User: Which surface of the Serratia tail fiber assembly protein does this 65-residue minibinder cover?

Target sequence: MNINKKTEDGSMIGPHLEETKANYYFSPSELVFLAGVMKKDYVIAGSWPKDAKPVLDAVYERYTANPPEGMLRGANENGEPCWIKAPPPTQEELSALASRKKDRCMQQAESVIAPLARAARLGIATEGEKTALMQWETYSVMVNRVDVCKAPDIDWPEVPSVA

Starting binder: MIYDIDDYVVEVEDDKIIIGHNDIDLIRGRRGKILPLRVAGKKYLVQVPNKEALKVLEKLEKILQ

Modelled complex:
Amino acid sequence: MNINKKTEDGSMIGPHLEETKANYYFSPSELVFLAGVMKKDYVIAGSWPKDAKPVLDAVYERYTANPPEGMLRGANENGEPCWIKAPPPTQEELSALASRKKDRCMQQAESVIAPLARAARLGIATEGEKTALMQWETYSVMVNRVDVCKAPDIDWPEVPSVA
Amino acid sequence: MIYDIDDYVVEVEDDKIIIGHNDIDLIRGRRGKILPLRVAGKKYLVQVPNKEALKVLEKLEKILQ
């Protein structure tokens, strides 16, 4: 019986030890790559996945490049990076996208409204500024009422025209 | 805080910076490399979709100062 014959031959070649010192690791569950030399910092931050596996530098370079059209990075049955077809957004993803758009629209409206409202309060707003204020405040109210759970079937309020 | 820098969307949290190509990249969270980096004097875990996205940190540095 050759219990240790083949394993010892392979084990004496430092590739096993050098693989544990790999520059990059991949987590199939998190779909992220991690720098091996920075493992302490990942662990302190609670970000080192338990399923992280070493990967060749060439694999890292390939799967951190821009994906082919219509593809995104996934993991195969062996826990290795691969390109998969990008699925259509789920309802939860569509609602989250709409929520981010709503937040951006609200922030834009507030940034435009604040100086206009100040000018009006101080009695120095021009007629154009008063008109813009009314338009942007109306827009802000309508955006705030958007129900993001109805994405993608949302009638977004029209952004006020430039003065 | 969420920033649009060049062609990237950048989310800054207390100890994380997440860079993605668009909002769905950030929402899906299925991309990138995590690097411990110092930005504007503070340590962050920076998640990037590719190596070229690291250039965004130069502009972000000025914003966070």

Advisor: It covers a helical face and a neighboring patch of strands and aromatic residues. The binder's first helix lies against target E93, A96, L97, R100 and R104. Its fourth strand and the preceding loop pair with the backbone of target F33 and reach target Y24, M38, Y42 and Y60. All structures and changes in binding described here are computed predictions, with no measurement to confirm them.

User: What does R28N/P49Y/K51N do to the starting binder?

Advisor: It is predicted to weaken binding. Binder R28, in the first helix, forms a salt bridge with target E93 and a hydrogen bond to the backbone of target P87. Binder K51, in the second helix, pairs with target E61, while loop residue P49 only grazes target T64. The variant cannot be placed reliably. Neutral asparagines cannot keep the salt bridges, a plausible cause, but no mutation is isolated. The start remains the working design.

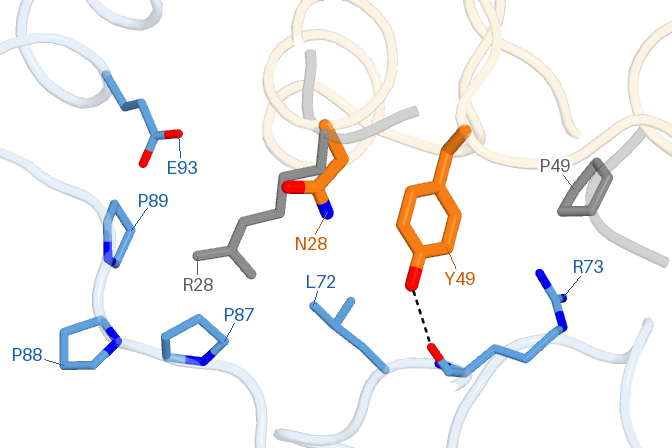
Binder R28N/P49Y is shown with old side chains in gray, new ones in orange, and target L72, R73, P87, P88, P89 and E93 in blue. Only one of the repeated predictions is pictured each time, with dashes for its possible hydrogen bonds; a bond that most other predictions lack is treated as absent in the text.

User: What about L26D/R30W?

Advisor: This pair is expected to hurt and is dropped. Binder L26, in the first helix, rests against target R100, and binder R30, in the following loop, against target L31. Aspartate might seem a natural partner for arginine, but it gives up leucine's nonpolar surface. With no dependable pose, that cost cannot be separated from the tryptophan's bulk.

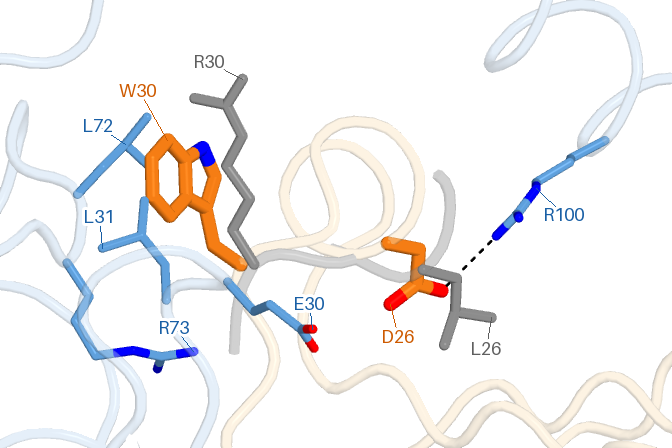
Binder L26D/R30W appears with target E30, L31, L72, R73 and R100.

User: And R28Y alone?

Advisor: It is predicted to destabilize the complex, so arginine stays. The tyrosine's placement is uncertain, but it has no positive charge to offer target E93. This suggests that the site favors a long, basic side chain able to reach both that glutamate and the target's P87 backbone.

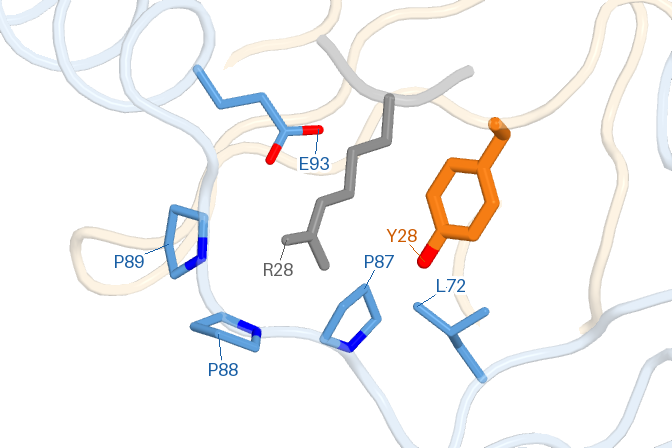
Binder R28Y is overlaid on the earlier pose beside target L72, P87, P88, P89 and E93.

User: How does I27S fare?

Advisor: Weaker binding is predicted, and the working design is unchanged. Binder I27, in the first helix, nestles among target E93, A96, L97 and R100, where even the charged residues offer nonpolar stems. Small, polar serine probably leaves that space underfilled, although the variant yields no trustworthy arrangement to inspect.

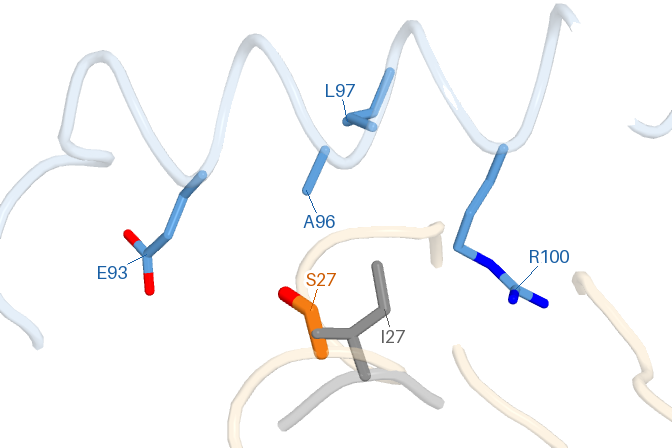
Binder I27S is drawn with target E93, A96, L97 and R100.

User: What happens with G32W/L45Q?

Advisor: It is predicted to strengthen binding and becomes the working design. Binder G32, in the loop before the fourth strand, makes a backbone hydrogen bond with target F33; tryptophan instead lies against target A35 and M38. In the fifth strand, binder L45 touches target A45, whereas glutamine finds no lasting partner. The added nonpolar contact could explain the gain, but the trial does not separate the mutations.

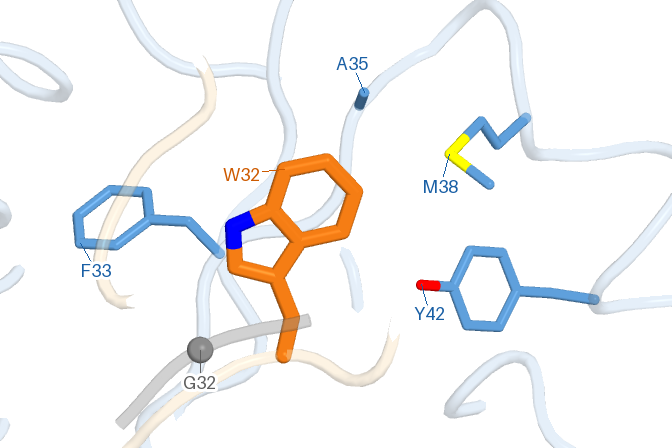
Binder G32W is shown near target F33, A35, M38 and Y42, with the old binder overlaid on the new pose.

User: What does D4E/I27P do?

Advisor: It is expected to hurt greatly and is discarded. In the working design, binder D4 in the first strand forms a salt bridge with target R104, and binder I27 still fills its helical site. The variant's contacts are unresolved. Proline lacks a backbone amide hydrogen and may distort the first helix, though D4E could contribute too.

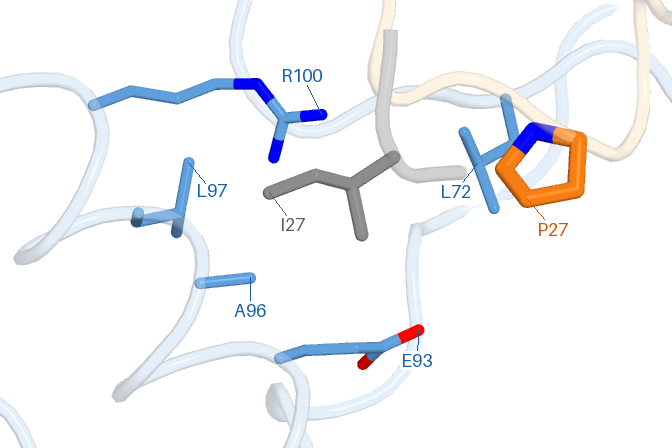
Binder I27P is superimposed on the earlier pose with target L72, E93, A96, L97 and R100.

User: How about K33L?

Advisor: This mutation is predicted to stabilize the complex and is carried forward. In the working design, binder K33 in the fourth strand contributes only a backbone hydrogen bond to target Y42. Leucine settles against target F33, L34 and Y60, a hydrophobic patch that likely suits it better than a charged side chain. Binder I34 also gains contact with target L34, and binder L37 with target M38.

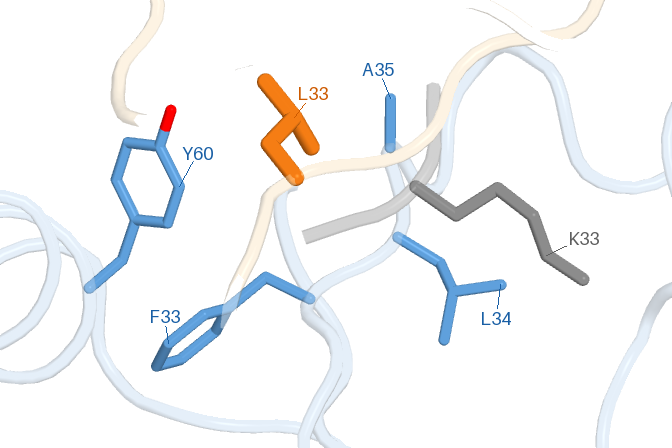
Binder K33L appears with target F33, L34, A35 and Y60, with the old binder overlaid on the new pose.

User: What does D4E do by itself?

Advisor: It is predicted to weaken binding, so aspartate stays. The salt bridge to target R104 fades to a glancing touch, and binder L35 and L37 lose contact with target M38. Binder K51 trades a backbone hydrogen bond with target Y60 for packing against it. Since the charge is unchanged, the extra length may be what fits poorly.

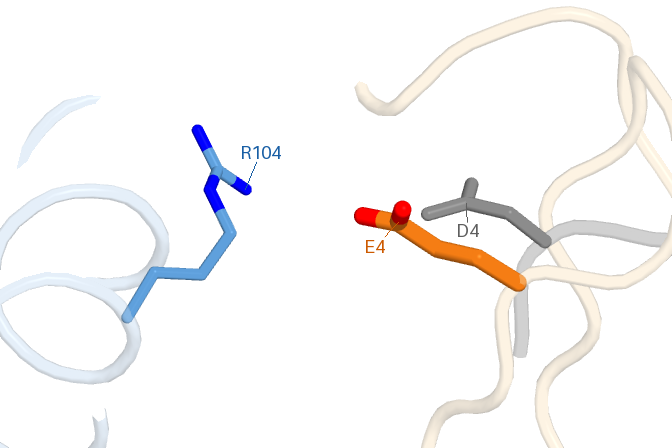
Binder D4E is shown beside target R104.

User: What is the effect of I27K/R30K/R31T?

Advisor: It is predicted to destabilize the complex severely and is set aside. Binder I27 sits in its site on the target helix; in the loop, binder R30 brushes target L31, and binder R31 leans on target R73 and makes a backbone hydrogen bond to it. No reliable pose emerges for the variant. A lysine at binder position 27 would bring positive charge near target R100, which may be costly, but the loop mutations could share the blame.

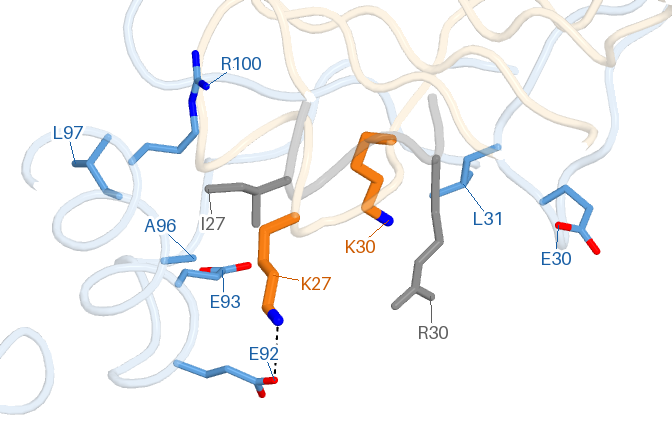
Binder I27K/R30K is drawn with target E30, L31, E92, E93, A96, L97 and R100.

User: And D23L/L33I?

Advisor: The pair is expected to hurt and is not kept. In the first helix, binder D23 touches target R100 and forms a salt bridge with R104. Leucine contacts target L97, R100, K101 and R104 but cannot pair charges. Isoleucine at binder position 33 keeps target Y60 and adds T64, yet leaves F33 and L34. Binder I2 reaches target R104, while binder L26, I34 and L37 lose some packing. Either the missing charge or the altered strand fit could be responsible.

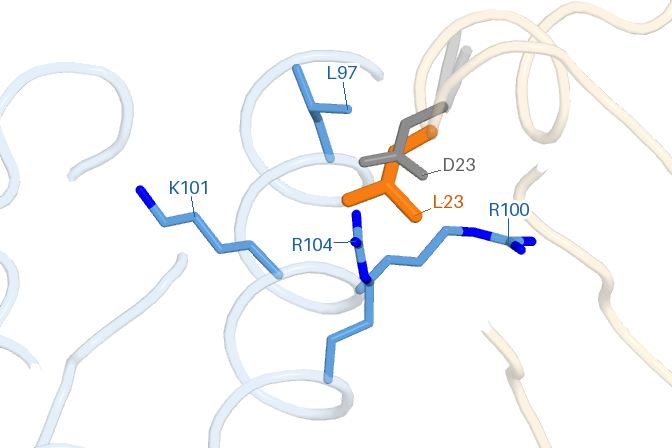
Binder D23L appears with target L97, R100, K101 and R104.

User: What comes of I34R?

Advisor: Stronger binding is predicted, and this becomes the working design. Binder I34, in the fourth strand, touches target V32, L34 and Y42, and its backbone hydrogen bonds to target F33 and Y42. Arginine keeps those bonds and the V32 contact, and adds a salt bridge with target E30 and a hydrogen bond to the target's S47 backbone. Binder Q45 now hydrogen bonds to target S47, and binder K51 switches from target Y60 to Y24. Arginine likely suits the site because its stem covers nonpolar surface while its tip reaches polar partners.

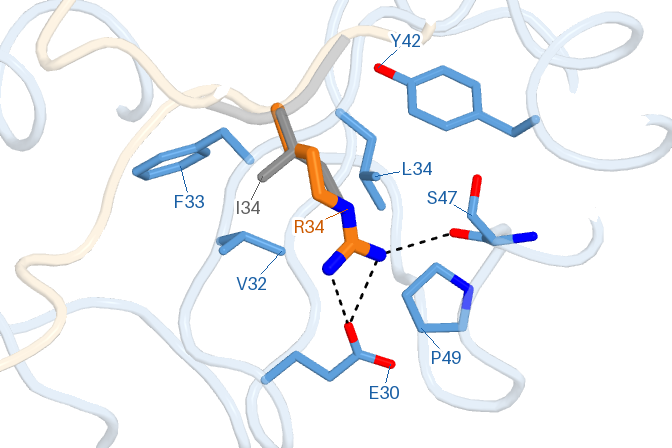
Binder I34R is shown with target E30, V32, F33, L34, Y42, S47 and P49.

User: How does W32Y/L37I fare?

Advisor: It is predicted to weaken binding sharply and is dropped. In the working design, binder W32 now makes just a backbone hydrogen bond with target F33, which tyrosine preserves. Binder L37, in the fourth strand, only skims target M38, and isoleucine has no persistent contact. Binder K51 loses its bond to target Y24. These small changes do not account for so large a loss.

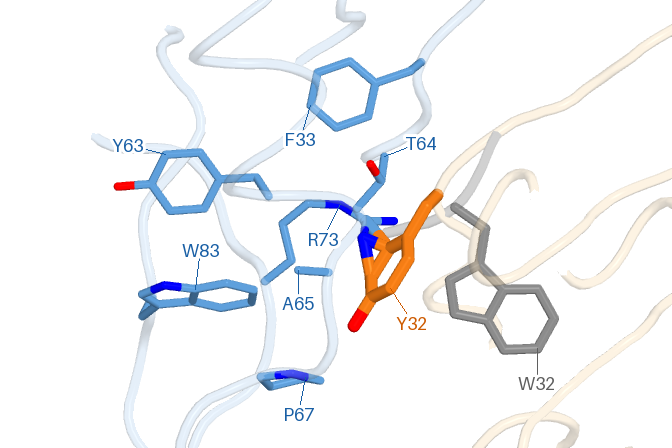
Binder W32Y is drawn with target F33, Y63, T64, A65, P67, R73 and W83.

User: What about E11S/R28F/R34K?

Advisor: This set is expected to hurt badly, leaving the working design as it is. Each original residue forms a salt bridge: binder E11, in the second strand, with target R100, binder R28 with target E93, and binder R34 with target E30. Serine and phenylalanine are uncharged, and lysine has fewer ways to hydrogen bond than arginine. Lost polar pairing is a reasonable guess, but the variant's position is uncertain and no mutation can be singled out.

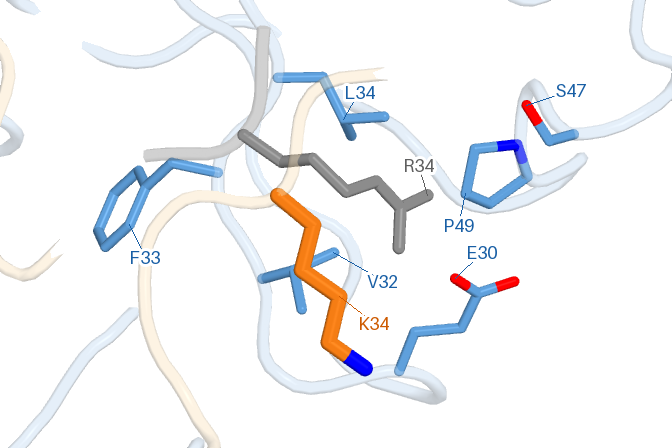
Binder R34K appears with target E30, V32, F33, L34, S47 and P49.

User: What does D4E do now that the binder carries R34?

Advisor: It is again predicted to destabilize the complex, and aspartate is retained. This time glutamate keeps the salt bridge with target R104, so the contacts offer no explanation. The shorter acid is favored in both backgrounds, perhaps because it is less flexible.

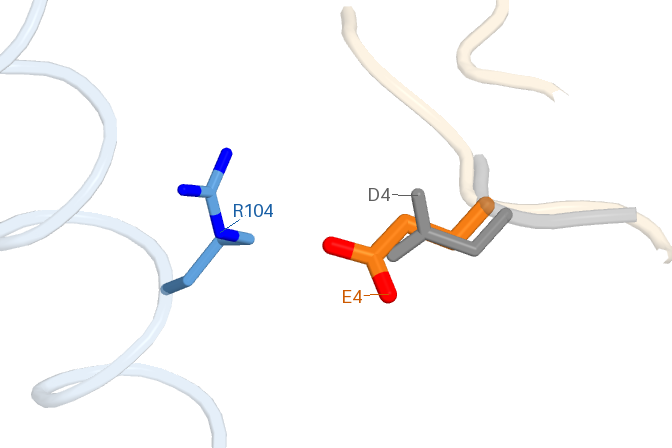
Binder D4E is drawn next to target R104.

User: And E11D/R34H?

Advisor: Much weaker binding is predicted, so neither is kept. Aspartate at binder position 11 loses the salt bridge to target R100. Histidine at binder position 34 retains the backbone bonds and touches target V32 and Y42, but no longer reaches target E30 or S47. Binder K51 also lets go of target Y24. Both new side chains may be too short, and histidine is mostly neutral.

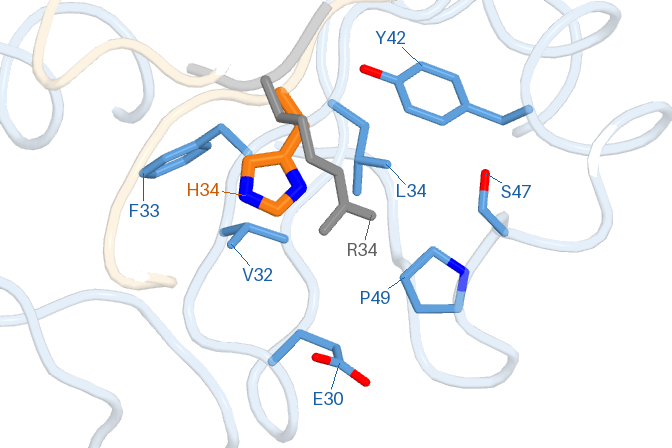
Binder R34H is shown with target E30, V32, F33, L34, Y42, S47 and P49.

User: What happens with R30I/P36E?

Advisor: It is predicted to destabilize the complex greatly and is discarded. Binder R30 now rests on target L72, as does isoleucine. Binder P36, in the fourth strand, fits against target M38, D41 and Y42, whereas glutamate holds none of them, possibly repelled by D41. Binder H21 and K51 gain contacts, but binder D23 loses a salt bridge to target R100, and binder Q45 leaves target S47. P36E looks the likelier cause, though it is not tested alone.

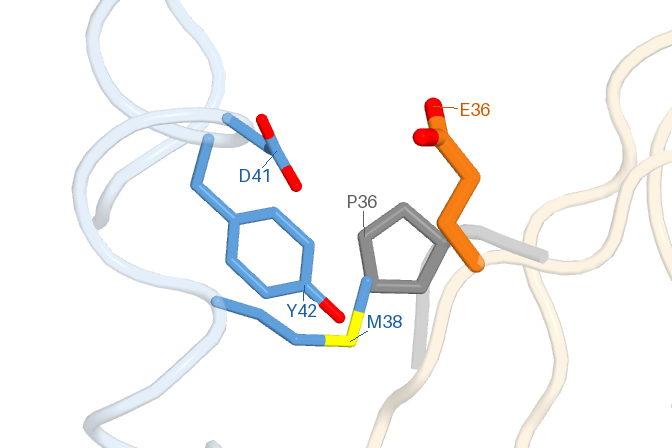
Binder P36E appears with target M38, D41 and Y42.

User: How about G20A/I24E/W32Y?

Advisor: It is expected to help and becomes the working design. Binder position 20, in the third strand, has no lasting target contact either way. In the first helix, binder I24 rests on target L97, which glutamate only grazes. Tyrosine keeps the backbone bond with target F33. Binder R28 gains contact with target P89, while binder E11 loses its salt bridge and binder R31 its backbone bond. These contacts do not explain the gain, and since W32Y also appears in a much worse variant, its own effect is unknown.

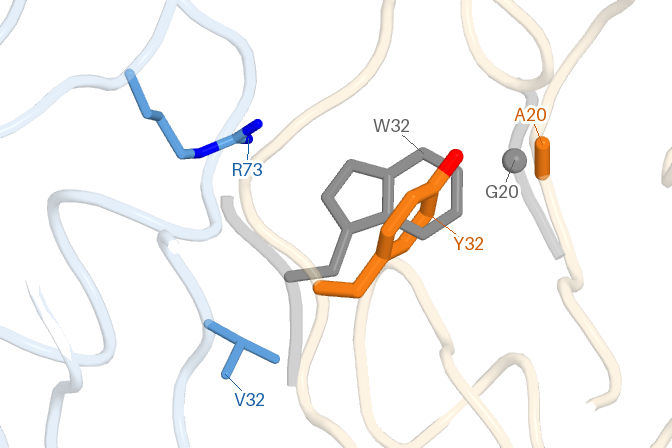
Binder G20A/W32Y is drawn with target V32 and R73.

User: Which design is best overall?

Advisor: This last one, carrying G20A/I24E/G32Y/K33L/I34R/L45Q relative to the start. It is predicted to bind far better than the starting binder, and its interface is modelled with confidence.

Final binder: MIYDIDDYVVEVEDDKIIIAHNDEDLIRGRRYLRLPLRVAGKKYQVQVPNKEALKVLEKLEKILQ

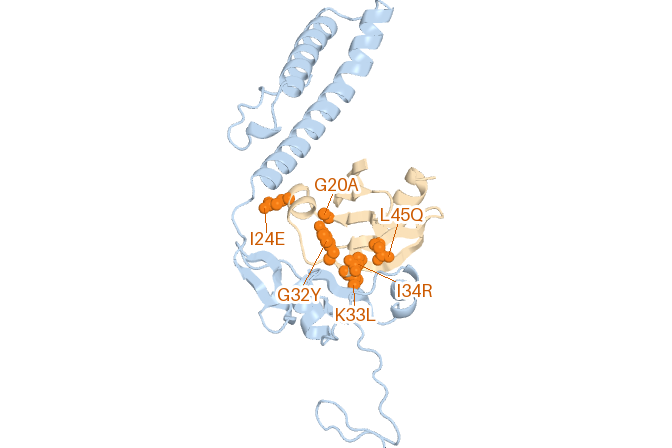
The whole final complex is shown with the target in pale blue, the binder in pale orange, and side chains that differ from the start as orange spheres.

User: What does this target want from a binder?

Advisor: On the helical face, the predictions favor a hydrophobic isoleucine at binder position 27, arginine at 28 for target E93 and the P87 backbone, and aspartates at 4 and 23 facing the target's arginines. Along the strand, they favor backbone pairing with target F33, leucine at binder position 33 for the hydrophobic patch, arginine at 34 reaching target E30 and S47, and proline at 36 against target M38, D41 and Y42. The evidence is clearest for binder positions 4, 27, 28, 33 and 34, each mutated alone.

They disfavor a small polar residue at binder position 27, removing the charge at 28, and lengthening the acid at 4. Combined mutations also argue, less firmly, against proline or lysine at 27, leucine at 23, lysine or histidine at 34, and glutamate at 36.